# Substitutions in a nanobody designed against Clostridium CheW

The target was the chemotaxis protein CheW from Clostridium: MDYEKILIFNIAGSEFAISIKEVHRILNQCHITFIPEKEYFIEGIIDYSDDVLNVINLAKLFSIEERDEEELTLIIVTKEDKKVALKTNGVSKIIDLNLENKKSIPQLAFEEGNFFSEVVKFEGKLVILLDIEKILRFA

The starting nanobody, numbered sequentially along its chain, was: QVQLQESGGGLVQAGGSLRLSCVASGRIDADNLMVWFRQAPGKERKFVAAILLPAKQYAESVKGRFTISRDNAKNTVHLQMNSLKPEDTAVYYCHSRNFFDGEQYWGKGTQVTVSS

Modelled complex:
């Protein structure tokens, strides 16, 4: 059987995932510097090592209502030498996903705004896999 | 066999609001993608908004003005349309798609007309 490792994380009570290959680091309890007049989905910036990374607010990007007093976890993702931080509400687990259980999200007329690549059911719940390349290109 | 029925369309002045509803005749899995499309006369059908679980996505032309929502208990999807413009005039269609069994459904559409 062919498997892929995915990192499952939470946004406002719902589960999303990315391939572990795209995860650079997970940061808890970090300080985000607010920058005014950025795009609505940019939370701010962080200093990470010698880099300054944009923090993408995934809840705002996906139009999900944020909850008060949610955990803050940043997932630093990298693709083709680009790095950003994704604001989430916590990492749940890393699993081995059977590739046969993934279903592609059909391309609809919203090509520019579709950040989701596939869906899978895990333990009876829908998990949405993100297209990191599209998110990085959008930001 | 599921049938989708849109309602709530009509004539409204620019700047006004309308609330569209899409009611399914049978059960729609909570995991279904629900989409609103619209088609202006002589134009191709275009995406307006989609909801998959709590995640929502909007066409850039309607972001901030339209809100999609879903009531699973009532098998209903809504589109709240605020700050309407003449460019929003179209027939609005509801669409449902299940990723795991491949079933998909279309409504017959409801006319929205926004006057100057």
């Amino acid at each position: 059987m062919d498997y892929e490792k995915i990192l499952i994380f939470n946004i406002a009570g719902s589960e999303f995932a990315i391939s572990i290959k795209e995860v650079h680091r997970i940061l808890n309890q970090c300080h985000i510097t607010f920058i005014p007049e950025k795009e609505y989905f940019i939370e701010g910036i962080i200093d990470y090592s010698d880099d300054v990374l944009n923090v993408i607010n995934l809840a705002k990007l996906f139009s999900i209502e944020e909850r008060d007093e949610e955990e803050l976890t940043l997932i630093i993702v990298t693709k083709e030498d680009k790095k950003v931080a994704l604001k989430t509400n916590g990492v749940s687990k890393i699993i081995d996903l059977n590739l046969e259980n993934k279903k592609s999200i059909p391309q609809l007329a919203f090509e520019e705004g579709n950040f989701f690549s596939e869906v899978v059911k895990f333990e009876g719940k829908l998990v949405i896999l993100l297209d990191i390349e599209k998110i990085l290109r959008f930001a | 066999q599921v049938q989708l029925q849109e309602s709530g369309g009509g004539l409204v002045q620019a700047g006004g609001s309308l609330r569209l509803s899409c009611v399914a005749s049978g059960r729609i899995d909570a995991d279904n993608l629900m989409v609103w499309f619209r088609q202006a006369p002589g134009k191709e059908r275009k995406f307006v908004a989609a909801i998959l679980l709590p995640a929502k996505q909007y066409a850039e032309s309607v972001k901030g003005r339209f809100t999609i929502s879903r009531d699973n208990a009532k098998n209903t999807v809504h589109l709240q349309m605020n700050s309407l413009k003449p460019e929003d005039t179209a027939v609005y269609y509801c669409h449902s798609r299940n990723f795991f069994d491949g079933e998909q459904y279309w409504g017959k559409g409801t006319q929205v007309t926004v006057s100057s």

All structures and effects below are model predictions, and none was checked by experiment.

## Trial 1: Leu52 to Phe, Phe99 to Met

This pair was predicted to diminish binding, so the starting design remained the template. In CDR2, Phe52 kept leucine's contacts with target Leu126 and Ile128 and added Phe110. In CDR3, Met99 held target Ile105 and Pro106 but lost Lys103 and Val119, perhaps because a flexible chain covers less than a ring. Binder Asp31 also lost its salt bridge to target Lys121.

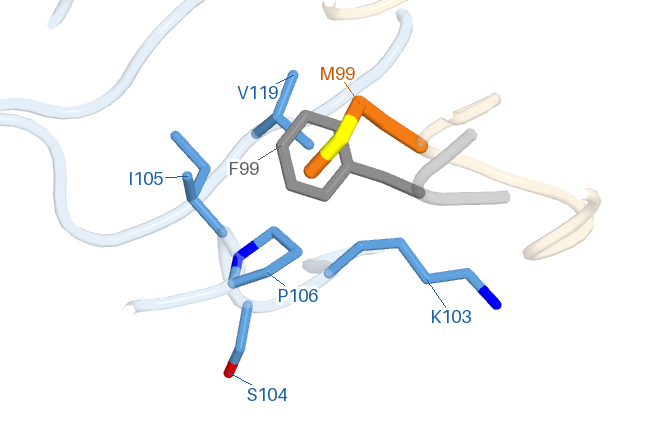
Phe99 to Met near target Ile105, Pro106 and Val119, with the old side chain gray, the new one orange and target residues blue. Only one of the repeated predictions is pictured each time, with dashes for its possible hydrogen bonds; a bond that most other predictions lack is treated as absent in the text.

## Trial 2: Leu33 to Ala, Phe100 to Tyr

The variant was computed to be unfavorable. Phe100 in CDR3 had rested against target Lys103, Val119, Val120, Lys121 and Leu126. Tyrosine kept only Lys121, hydrogen-bonding to its backbone, which was probably poor compensation for the lost nonpolar contact. Position 33 in CDR1 had little contact with either side chain.

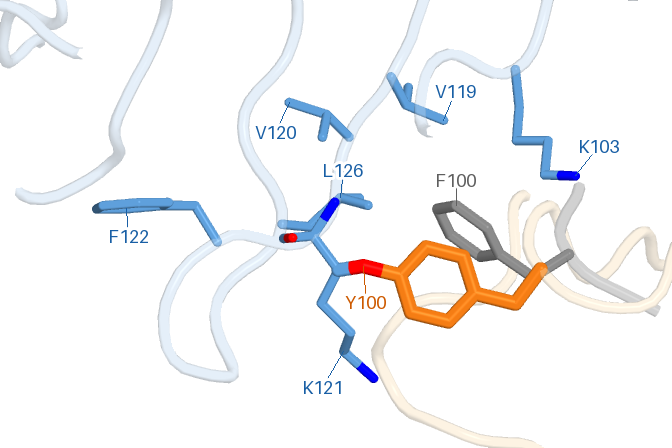
Phe100 to Tyr near target Val119, Lys121 and Leu126.

## Trial 3: Leu52 to Trp, Pro54 to His

These substitutions were predicted to diminish binding sharply, and the nanobody could no longer be placed reliably. Leu52 had lain against target Leu126 and Ile128, and Pro54 against Ser14 and Ile64. Two bulkier side chains may have crowded this part of CDR2.

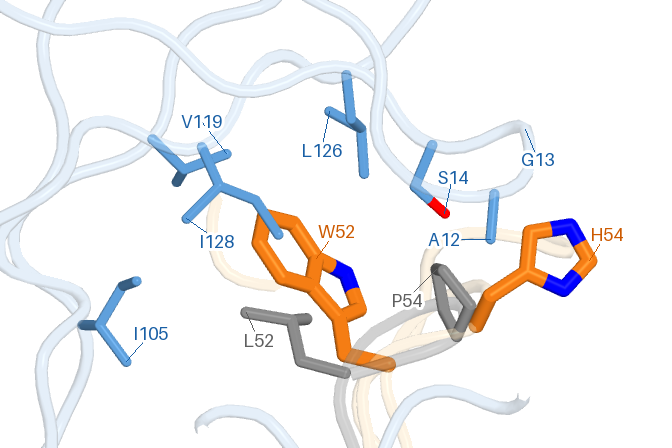
Leu52 to Trp and Pro54 to His near target Ser14, Leu126 and Ile128.

## Trial 4: Ala50 to Pro, Leu52 to Val, Tyr58 to Asn

The computed effect was strongly unfavorable, with no dependable binding arrangement. Of these CDR2 residues, only Leu52 had made substantial contact. Valine may have been too short for target Leu126 and Ile128, though proline could equally have distorted the binder's backbone.

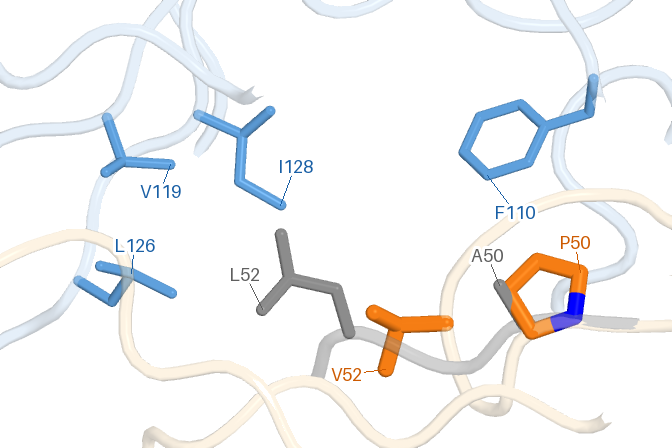
Leu52 to Val and Ala50 to Pro, laid onto the template's pose near target Leu126 and Ile128.

## Trial 5: Asp29 to Asn, Asp31 to Gly, Leu52 to Tyr

Binding was predicted to diminish greatly, and the binder's position became uncertain. CDR1 lost two negative charges near target Lys121, including the salt-bridging Asp31, while CDR2 gained a larger, more polar group where leucine had met target Leu126 and Ile128. Either could have contributed.

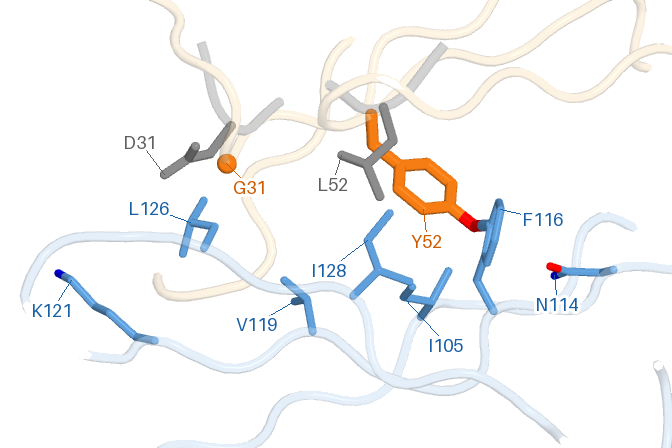
Leu52 to Tyr and Asp31 to Gly near target Lys121, Leu126 and Ile128.

## Trial 6: Ala55 to Phe, Phe99 to Leu, Phe100 to Ala

This combination was computed to be highly unfavorable and gave no trustworthy complex. It removed both CDR3 rings from the surface around target Val119. It also put a large ring in CDR2, where little Ala55 had fitted against target Phe16 and Phe116. Lost packing and crowding were both plausible causes.

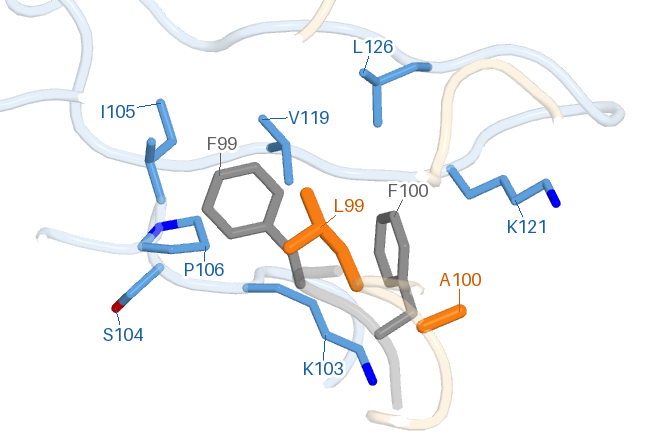
Phe99 to Leu and Phe100 to Ala near target Pro106, Val119 and Leu126.

## Trial 7: Leu53 to Gly, Gln57 to Leu

Together these were predicted to boost binding, and the variant became the template. In CDR2, Gln57 had hydrogen-bonded to the backbone of target Asn114 and touched Phe116. Leucine gave up the bond and packed against both residues, suggesting that nonpolar contact served well here. Position 53 made no lasting contact before or after, though glycine may have let the loop relax.

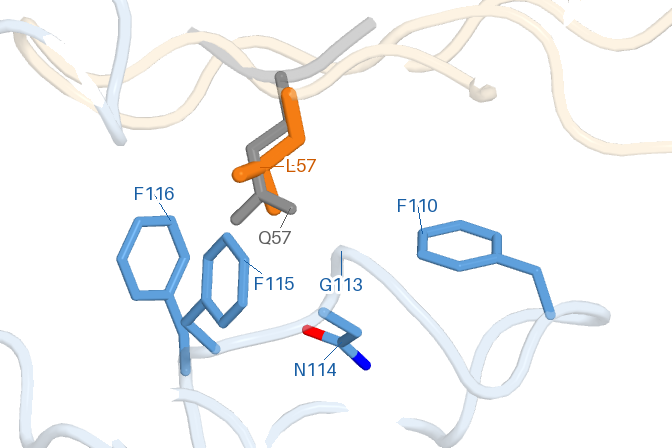
Gln57 to Leu near target Asn114 and Phe116.

## Trial 8: Pro54 to Gly, Phe99 to Leu

The pair was computed to be favorable and was carried into the template. Gly54 exchanged proline's packing on target Ser14 and Ile64 for a backbone hydrogen bond to Ser14. Glycine has the backbone NH that proline lacks, and more freedom to orient it. Leu99 kept only target Pro106 and Val119, so its contacts offered no obvious reason for the gain.

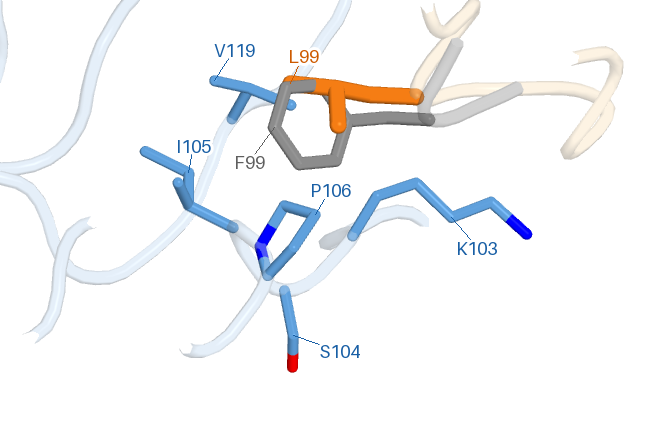
Phe99 to Leu near target Pro106 and Val119.

## Trial 9: Val35 to Ile, Leu99 to Phe

These changes were predicted to diminish binding. Ile35 in CDR1 touched target Leu108, as valine had. Phe99 regained target Lys103 and Ile105, while binder Asp31 stopped packing against target Lys121. Broader contact at position 99 thus did not guarantee a better design, although the extra bulk at 35 may have been responsible.

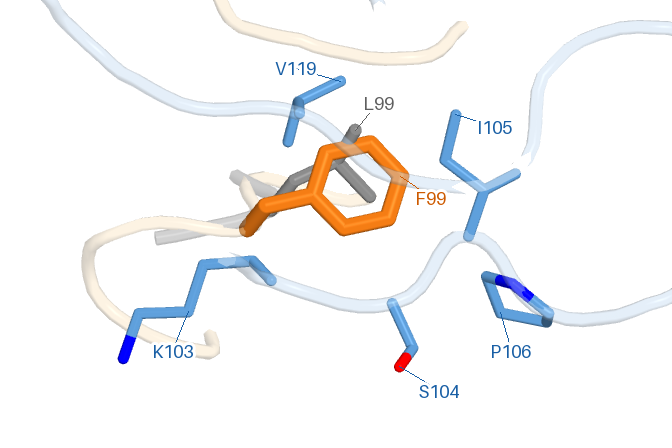
Leu99 to Phe near target Lys103, Ile105, Pro106 and Val119.

## Trial 10: Gly53 to Pro, Phe100 to Leu

The computed result was unfavorable. Leu100 retained target Lys121 and Leu126 but lost Lys103, Val119 and Val120, suggesting that it was too small for the site. Pro53 only grazed the target and may have stiffened CDR2. Despite small gains elsewhere, binder Asp31 lost its salt bridge, and framework Phe47 left target Leu108.

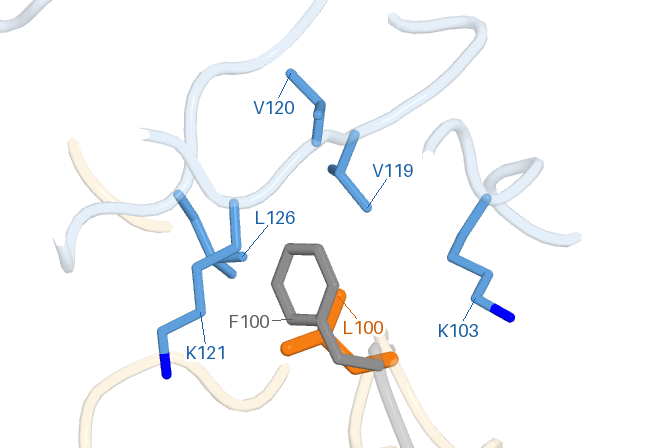
Phe100 to Leu near target Val119, Val120, Lys121 and Leu126.

## Trial 11: Leu99 to Phe, Phe100 to Tyr

This aromatic pair was predicted to diminish binding markedly. Phe99 widened its contact as in trial 9. Tyr100 again hydrogen-bonded to the backbone of target Lys121 and again lost Val119, Val120 and Leu126. The repeated pattern suggested that satisfying the hydroxyl drew the ring off the nonpolar surface.

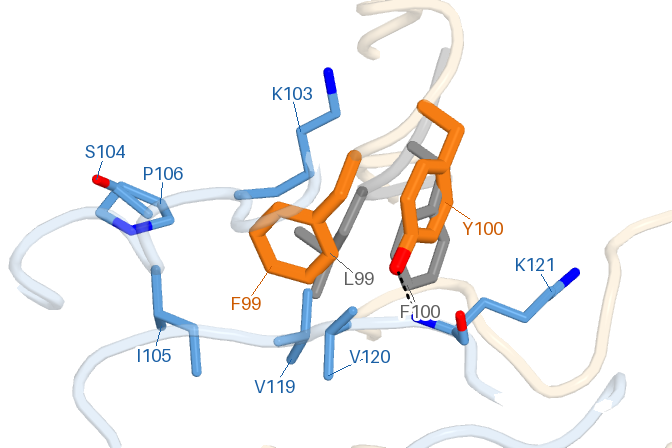
Phe100 to Tyr and Leu99 to Phe near target Pro106, Val119 and Lys121.

## Trial 12: Leu33 to Met, Arg97 to Lys, Phe100 to Trp

The set was computed to be unfavorable. Trp100 preserved all of phenylalanine's partners, and Met33 touched target Pro106 as leucine had in the template, but Lys97 in CDR3 lost arginine's contact with that proline. Although binder Leu52 gained packing, Gly54 and Lys56 lost their hydrogen bonds to target Ser14 and Phe62, and Ala55 left Phe16. The larger ring may have shifted the binder at CDR2's expense.

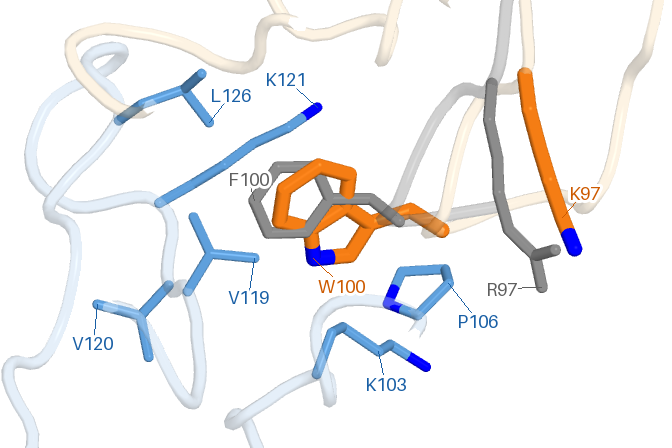
Phe100 to Trp and Arg97 to Lys near target Pro106, Val119 and Leu126.

## Trial 13: Tyr58 to Phe, Leu99 to Asn

Predicted binding diminished steeply, leaving no reliable placement. Tyr58 in CDR2 had only brushed target Ser63, whereas Leu99 had packed on Pro106 and Val119. A polar amide against that nonpolar patch seemed the likelier problem.

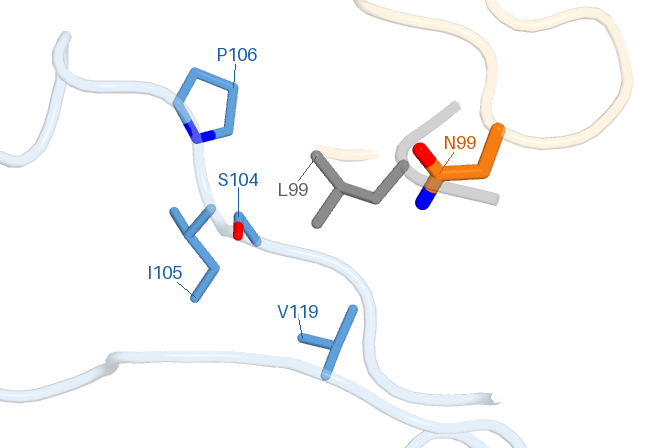
Leu99 to Asn, laid onto the template's pose near target Pro106 and Val119.

## Trial 14: Tyr58 to Asp, Leu99 to Ala

This variant was computed to be very unfavorable, and its pose was unresolved. Alanine was probably too short to cover target Pro106 and Val119. Replacing the ring of binder Tyr58 with a charge could also have unsettled CDR2.

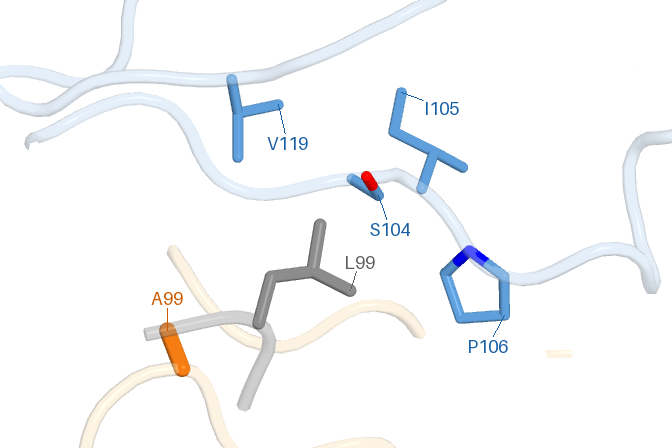
Leu99 to Ala, laid onto the template's pose near target Pro106 and Val119.

## Trial 15: Ala30 to Pro, Arg97 to Asp, Glu103 to Val

These substitutions were predicted to boost binding and were kept. Arg97 had leaned on target Pro106, while the shorter Asp97 packed against Gln107 and hydrogen-bonded to it, as suits a carboxylate facing an amide. Binder Leu33 and Phe37 also closed in on Gln107. Binder Asp31 traded its salt bridge for a hydrogen bond to the backbone of target Leu126, and Leu57 left target Phe116. Pro30 in CDR1 and Val103 in CDR3 made no persistent contact, but indirect contributions remained possible.

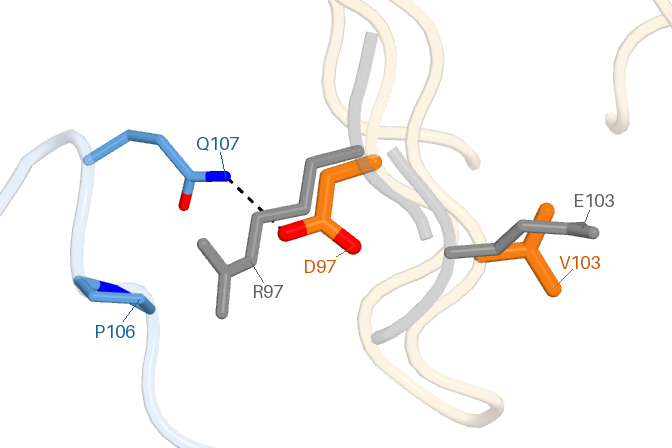
Arg97 to Asp and Glu103 to Val, with target Pro106 and Gln107.

## The resulting design

The best design came from trial 15: QVQLQESGGGLVQAGGSLRLSCVASGRIDPDNLMVWFRQAPGKERKFVAAILGGAKLYAESVKGRFTISRDNAKNTVHLQMNSLKPEDTAVYYCHSDNLFDGVQYWGKGTQVTVSS

It combined the substitutions of trials 7, 8 and 15, had a confidently modelled interface, and was predicted to bind far better than the starting nanobody.

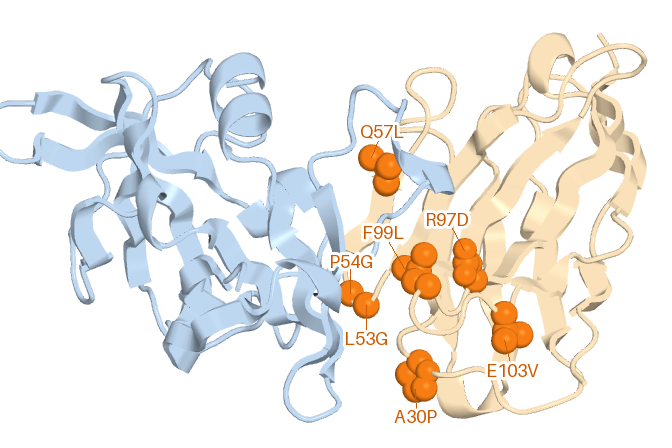
The final complex, with the target pale blue, the binder pale orange and side chains that differ from the start as orange spheres.

## What this target wants from a binder

The predictions favored nonpolar CDR3 side chains of the right size: Phe100 across target Val119, Val120 and Leu126, and Leu99 beside Ile105 and Val119. They also favored enclosing target Gln107, with binder Asp97 and His95 supplying hydrogen bonds and Leu33, Val35 and Phe37 supplying packing.

In CDR2, the favored pattern was Leu52 against target Leu126 and Ile128, glycines at 53 and 54, a small Ala55 against Phe16, Ile64 and Phe116, and Leu57 near Leu108 and Asn114. Backbone hydrogen bonds tied binder Gly54 and Lys56 to target Ser14 and Phe62. In CDR1, Asp31 stayed at the interface, but its salt bridge appeared dispensable.

The predictions argued against replacing binder Leu52 or Phe100, putting a polar or tiny residue at 99, or adding bulk at 54 or 55. Every trial changed several residues at once, so these preferences remained inferences from combinations.